Side-chain changes in a minibinder for a Panacea domain protein

The target was the antitoxin SocA-like Panacea domain-containing protein from Alphaproteobacteria.

Target sequence: MTPRQELVLAALSAGQSNSELSPVQAQKLFFLIDKNVALALGGQQFNFEPYDYGPFDSAVYSDLDWLSVPQEGSVEIVRSGRYRTYRLTQRGLQLGQQRLDQLDPETRSYFGRAKDWVKSLSFQDLVRSIYQAYPETRANSIFRG

Starting binder sequence: MEDVENWSEDDLFQFLATYLQEMKYKGPTEETRERAERPRRILEERGYLSKEEKKELDRLLKQ

Backbone model:
Amino acid sequence: MTPRQELVLAALSAGQSNSELSPVQAQKLFFLIDKNVALALGGQQFNFEPYDYGPFDSAVYSDLDWLSVPQEGSVEIVRSGRYRTYRLTQRGLQLGQQRLDQLDPETRSYFGRAKDWVKSLSFQDLVRSIYQAYPETRANSIFRG
Amino acid sequence: MEDVENWSEDDLFQFLATYLQEMKYKGPTEETRERAERPRRILEERGYLSKEEKKELDRLLKQ
């Protein structure tokens, strides 16, 4: 498990809401972390670029997939719905909370607020909100709503 | 993709976004393209796509 993957578990474990995220929610969460608390983490963790529905880095998916392999057993990919979601296993929750407790209080609070915020919005509202706050991420967008 | 006609507008858009990203992440397959086709057509038929959105989705899905 890489240091970045530990931070992925930490972010999913944060806040008041459950750990289940849609793929877009995961992408926007880590984009927000990189934009707002990267210095506290030793630098940017991902390389987001403006894609069809805003900032995207396939490395987010690679980390979540790796964390879901049986030997890691930290993430479960739920495929029973209309699109896949990611959630923490009990092991993933324990590891995520352990890493979260190592963050300074302000950064830990931001992880929680950002995670709860992205989960509070519909897909379209999440994309709109990111475009409003970060207009450069709209550059390659096909979404007009 | 059973009962996709009953999905909300938000779910249809999220499905398309997720599959476009998956195509970039793991590469396009005929299965991936076929799975995206139905939600795209439903959004179009129901008037949720502008002319620009339709044109860009057609290009990306290579209809």

All structures and outcomes described here were computed, and none was measured in an experiment.

Step 1. Glu9→His/Asp10→Met, in the binder's first helix, gave a large predicted loss against the starting design, which served as the initial reference. Glu9 had rested against target Gln124, while Asp10 had touched target Ser122 and Phe123 and hydrogen-bonded to the backbone of Phe123 and Gln124. Methionine cannot reproduce a carboxylate's hold on backbone amides, which may explain the loss. However, the variant could not be placed reliably on the target, and the two changes were not separated.

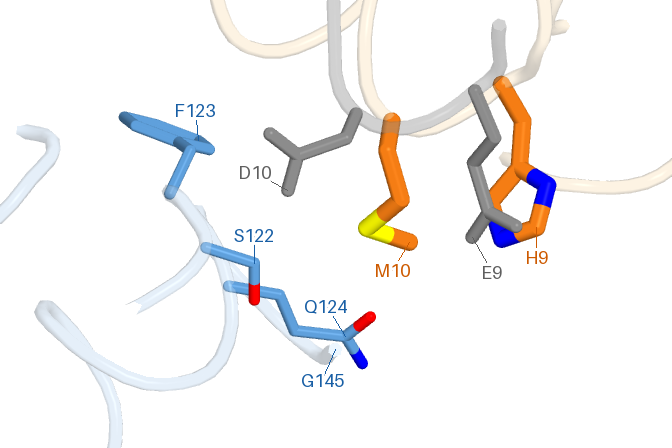
Glu9→His/Asp10→Met near target Ser122, Phe123 and Gln124, with old side chains in gray, new ones in orange and target residues in blue. The close-ups each come from a single predicted structure, whose polar contacts are dashed; the text counts only contacts that most of the models share.

Step 2. Lys24→Leu, farther along the same helix, produced a predicted loss. The lysine had lain against target Tyr51, and leucine kept that contact while also reaching target Phe56. The extra nonpolar contact was evidently not enough. One possible reason is that lysine offers both a hydrocarbon stem for the aromatic ring and a positive tip suited to the nearby target Asp52.

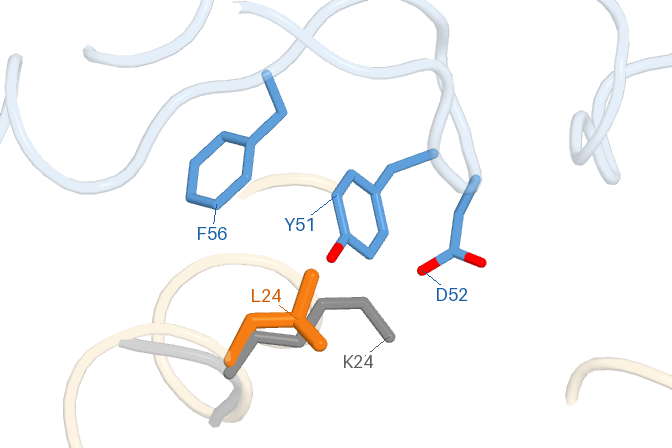
Lys24→Leu with target Tyr51, Asp52 and Phe56.

Step 3. A predicted loss also followed Glu53→Gln/Glu56→Phe in the binder's third helix. Glu53 had touched target Arg144 and hydrogen-bonded to its backbone, and Glu56 had leaned on target Ile142. Removing negative charge near an arginine could have hurt, as could crowding the loop with a phenyl ring. With no dependable model of the complex, neither explanation could be checked.

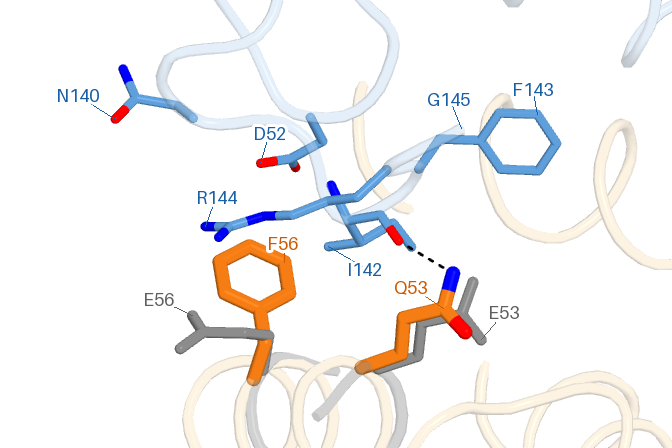
Glu53→Gln/Glu56→Phe beside the target loop containing Ile142, Phe143 and Arg144.

Step 4. Glu9→Leu on its own led to a predicted loss. The glutamate had contacted target Gln124, but the leucine variant's position on the target was uncertain. A polar partner may suit that glutamine better. An acidic residue near the start of a helix can also stabilize the helix itself, so the cost need not have arisen at the interface.

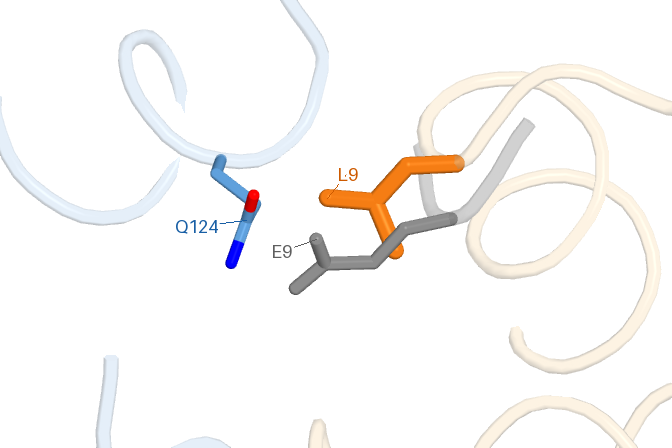
Glu9→Leu next to target Gln124.

Step 5. Ala17→Glu/Gln21→His, in the middle of the first helix, resulted in a large predicted loss. Ala17 had fitted against target Tyr53 and Phe123, while Gln21 had contacted target Phe56 and Tyr61 and formed a hydrogen bond with the latter. No trustworthy binding arrangement emerged for the variant. Pushing a larger, charged side chain between aromatic residues was probably costly, and histidine may not have matched the glutamine's hydrogen-bond geometry. Either change could have been responsible.

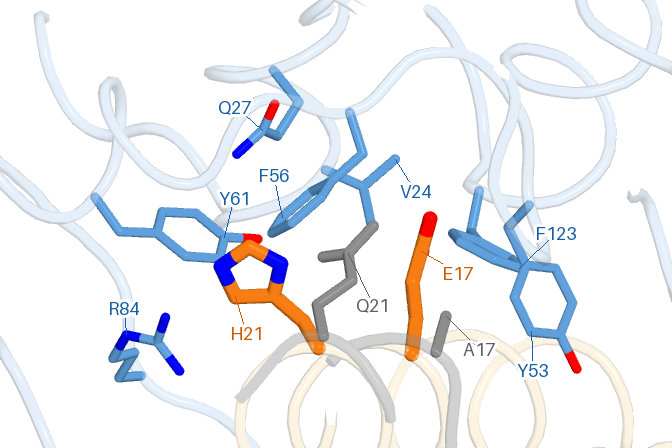
Ala17→Glu/Gln21→His, laid onto the earlier design's pose, with target Tyr53, Phe56, Tyr61 and Phe123.

Step 6. Trp7→Gln, in the loop before the first helix, left the prediction essentially unchanged. Tryptophan's contact with target Arg82 gave way to a hydrogen bond from glutamine to the backbone of target Gly81. Elsewhere, binder Asp11 gained a hydrogen bond to target Tyr83 as binder Gln14 lost its own, and binder Tyr25 lost one to target Asp65. These exchanges apparently balanced out, suggesting that the large ring was not essential here. The reference kept Trp7.

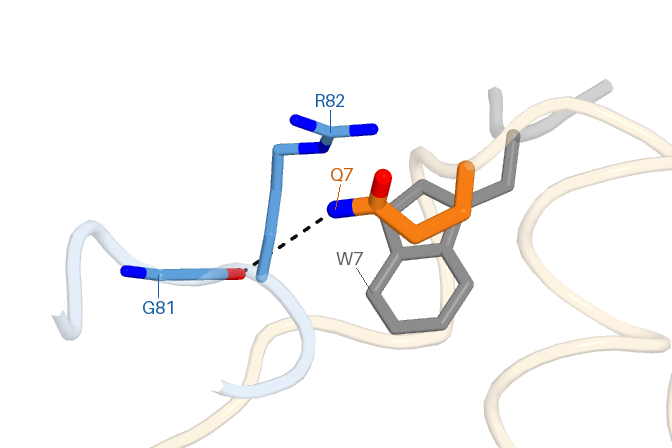
Trp7→Gln beside target Gly81 and Arg82.

Step 7. Gln14→Ile, in the first helix, brought a predicted gain. The glutamine had hydrogen-bonded to target Ser22 and Tyr83 and touched Tyr83 and Phe123. Isoleucine gave up the hydrogen bonds but sat against all of these residues, and binder Asp11 took over as a hydrogen-bond partner for Tyr83. A compact nonpolar side chain probably suited this partly aromatic site, with its neighbor satisfying the tyrosine hydroxyl. The gain came despite lost hydrogen bonds from binder Asp10 to the target Gln124 backbone and from binder Tyr25 to target Asp65. This variant became the reference.

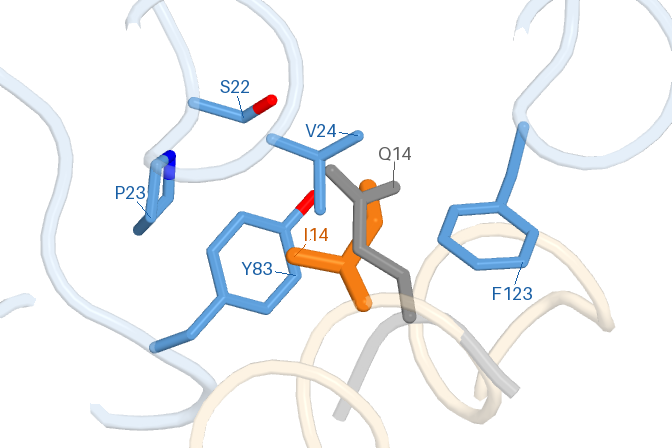
Gln14→Ile among target Ser22, Tyr83 and Phe123.

Step 8. With Leu20→Asn, also in the first helix, came a large predicted loss. Leucine had covered target Asp52 and Tyr53, whereas asparagine made only a hydrogen bond to Asp52. The third helix's contacts shifted too: binder Glu53 lost its hold on target Arg144, and binder Glu56 came close to the like charge of target Asp52. The new hydrogen bond was apparently a poor trade for leucine's nonpolar bulk, and asparagine's weaker preference for helices may have added to the cost.

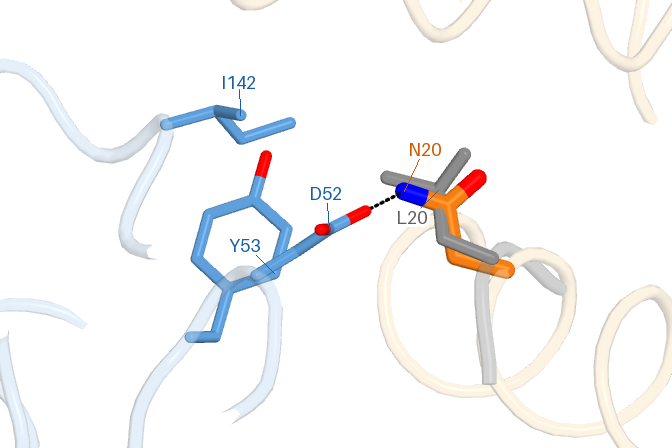
Leu20→Asn with target Asp52, Tyr53 and Ile142.

Step 9. Ile14→Met/Gln21→Ile caused a large predicted loss. In the reference, Ile14 had nestled against target Ser22, Tyr83 and Phe123, and Gln21 had touched target Phe56 and hydrogen-bonded to target Tyr61. Methionine is nonpolar but longer and more flexible than isoleucine, and isoleucine at position 21 could not supply the hydrogen bond. The modelled complex was too uncertain to show which mattered more.

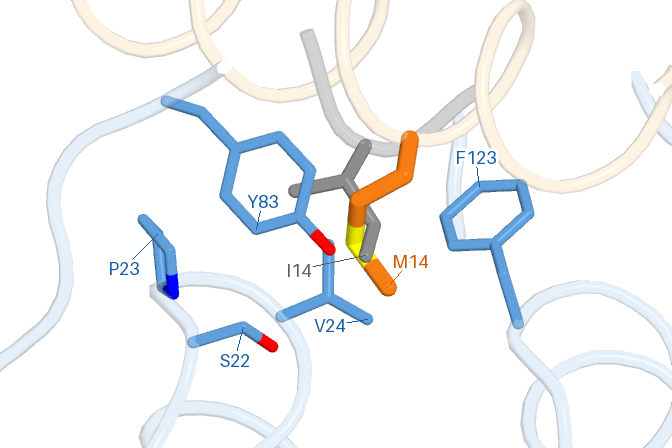
Ile14→Met near target Ser22, Tyr83 and Phe123.

Step 10. The outcome of Trp7→Gln/Asp10→Phe was a large predicted loss. Trp7 had lain on target Arg82, and Asp10 had touched target Ser122 and hydrogen-bonded to the backbone of target Phe123. The variant found no well-defined placement. Because Gln7 alone had been neutral in step 6, albeit on an earlier reference, suspicion fell mainly on Phe10. As in step 1, a bulky nonpolar residue had replaced a small hydrogen-bond acceptor facing the target's backbone.

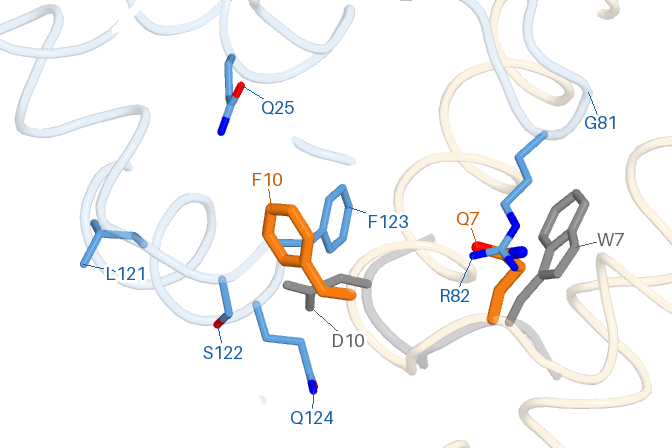
Trp7→Gln/Asp10→Phe, laid onto the earlier design's pose, with target Gly81, Arg82, Ser122 and Phe123.

Step 11. Asp11→Glu/Ile14→Arg gave a large predicted loss. Glu11 preserved the salt bridge to target Arg82 but lost the aspartate's close contact with Arg82 and Tyr83, including the hydrogen bond to the tyrosine. Arg14 hydrogen-bonded to target Ser22 and Tyr83 and touched target Val24, Tyr83 and Phe123, while binder Lys24 lost a salt bridge it had made with target Asp52. Restoring hydrogen bonds at position 14 thus did not save the design. Burying a charge there may have been expensive, or the longer acid may have fitted poorly, and the pair could not distinguish these possibilities.

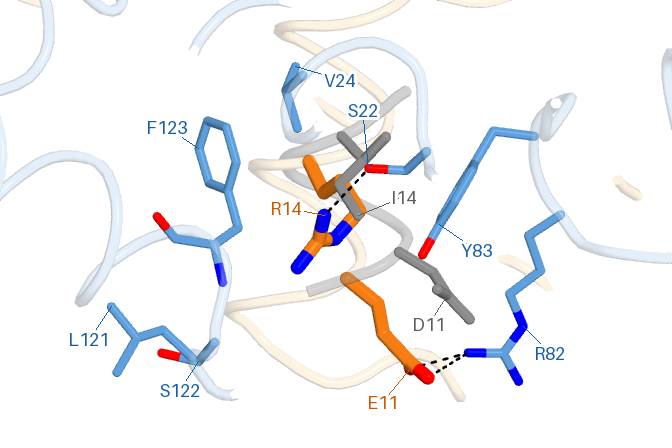
Asp11→Glu/Ile14→Arg with target Ser22, Val24, Arg82, Tyr83 and Phe123.

Step 12. Leu16→Met/Leu60→Arg, in the first and third helices respectively, delivered a large predicted gain. Leu16 had only grazed target Tyr53, and Met16 made no lasting contact with the target. Leu60 had touched only target Ile142. Arginine kept that contact, added a salt bridge to target Asp52, and both touched target Asn140 and hydrogen-bonded to its backbone. Its long stem and charged tip therefore bridged separate target loops. Binder Glu53 also reached Ile142, although binder Ile14 lost contact with target Phe123 and binder Leu20 with target Tyr53. The contacts pointed to Arg60 as the likelier source of the gain, but Met16 was not tested separately and could have helped within the binder. Both changes entered the reference.

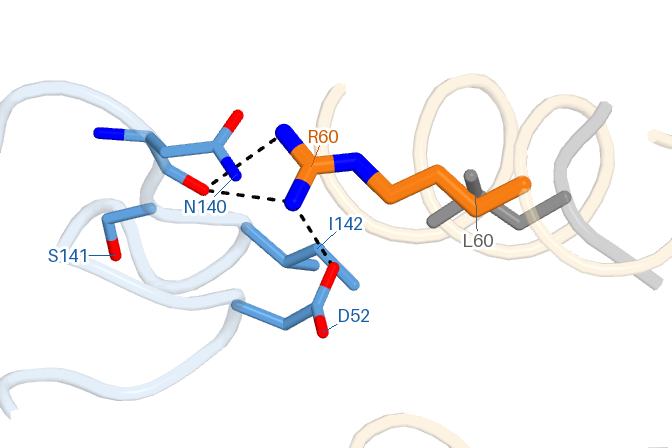
Leu60→Arg with target Asp52, Asn140 and Ile142.

Step 13. Glu2→His, near the binder's amino terminus, incurred a large predicted loss. Glu2 had touched target Arg82 in the reference, and the histidine variant had no reliable position on the target. Losing a negative charge beside that arginine may have contributed, but this peripheral contact did not account for so large an effect.

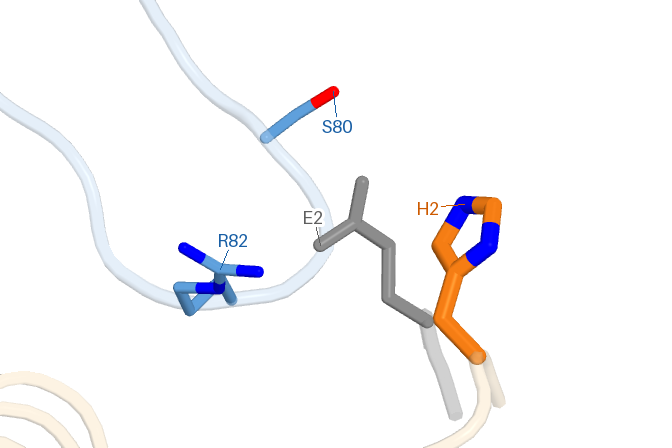
Glu2→His near target Ser80 and Arg82.

Step 14. A large predicted loss resulted from Gln21→Val. The glutamine had reached target Tyr51, Phe56 and Tyr61 while hydrogen-bonding to Tyr61, and without it the complex could not be modelled with confidence. Valine is shorter, lacks a polar group and is less at home in a helix. This single change showed that position 21 mattered in its own right. Together with the histidine and isoleucine variants of steps 5 and 9, it suggested a need for glutamine's particular combination of reach and hydrogen bonding.

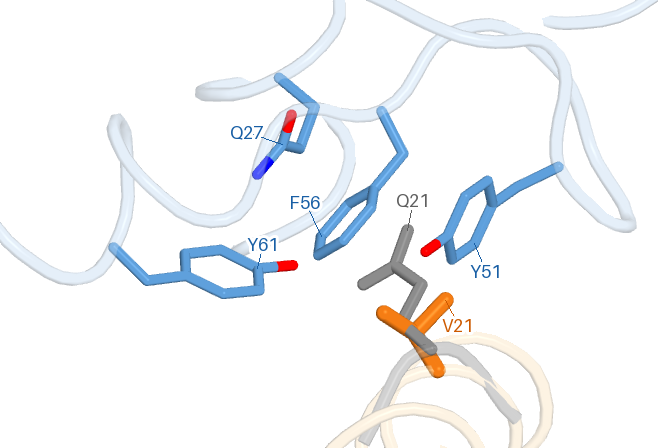
Gln21→Val, laid onto the earlier design's pose, with target Tyr51, Phe56 and Tyr61.

Step 15. Glu52→Tyr/Arg60→Lys, both in the binder's third helix, led to a large predicted loss. Tyr52 retained the glutamate's contact with target Arg144 and added a hydrogen bond, though binder Glu53 no longer lay against that arginine. Lys60 kept the salt bridge to target Asp52 and the contact with target Ile142, but lost both the contact and the backbone hydrogen bond with target Asn140. Arginine's broad guanidinium group can serve several partners at once, which lysine apparently could not do here. The removal of a negative charge near Arg144 may also have played a part.

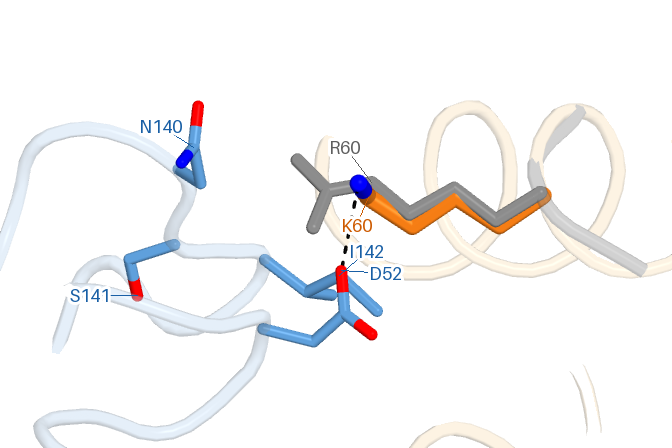
Arg60→Lys with target Asp52, Asn140 and Ile142.

Step 16. Leu20→Ala produced a large predicted loss. Leucine had contacted target Asp52, and trimming it to a methyl group left the binder without a convincing placement. Alanine favors helices, so poor helix formation was an unlikely common cause for this result and that of step 8. The simpler inference was that both alanine and asparagine lacked the nonpolar volume needed at this position.

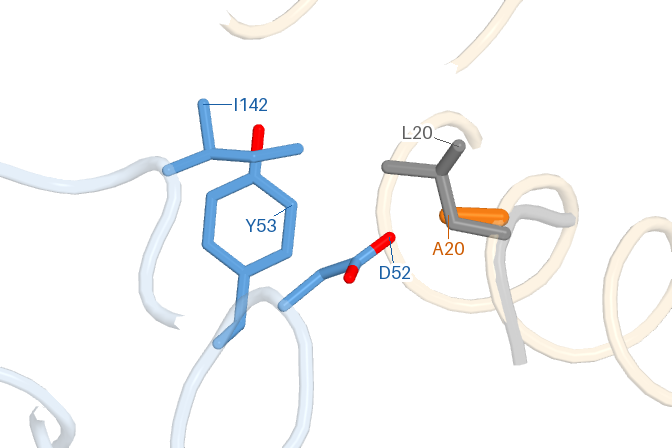
Leu20→Ala beside target Asp52, Tyr53 and Ile142.

The best design was the reference established in step 12, carrying Gln14→Ile/Leu16→Met/Leu60→Arg. It showed a large predicted gain over the starting design, and its interface was modelled with confidence.

Final binder sequence: MEDVENWSEDDLFIFMATYLQEMKYKGPTEETRERAERPRRILEERGYLSKEEKKELDRRLKQ

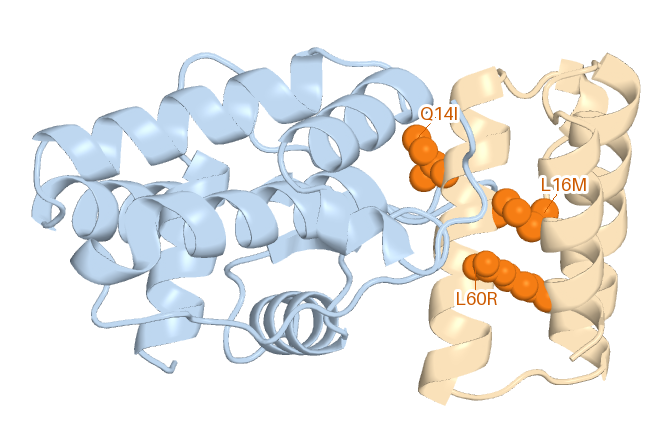
The whole final complex, with the target in pale blue, the binder in pale orange and the side chains that differ from the start as orange spheres.

Overall, the predictions favored a first helix that combined close nonpolar contacts with well-placed polar groups. On the binder, that meant isoleucine at 14 against target Ser22 and Tyr83, leucine at 20 beside target Asp52, and glutamine at 21 hydrogen-bonding to target Tyr61. Lysine at 24 was preferred to leucine near target Tyr51 and Asp52. Evidence from paired changes also supported keeping binder Asp10 against the target Phe123 backbone, binder Asp11 at target Arg82 and Tyr83, and the small binder Ala17 against target Tyr53 and Phe123.

In the third helix, the predictions favored arginine at 60, linking target Asp52 to the Asn140 backbone while lying on Ile142, with glutamates retained near target Arg144. This preference also rested on paired changes. They disfavored shrinking Leu20, replacing Gln21, putting bulky nonpolar residues at 10, and removing the acids at 2 and 9, whereas position 7 tolerated glutamine in the starting design. An added hydrogen bond or nonpolar contact was not sufficient for a predicted gain when it came at the expense of a side chain that already fitted its surroundings.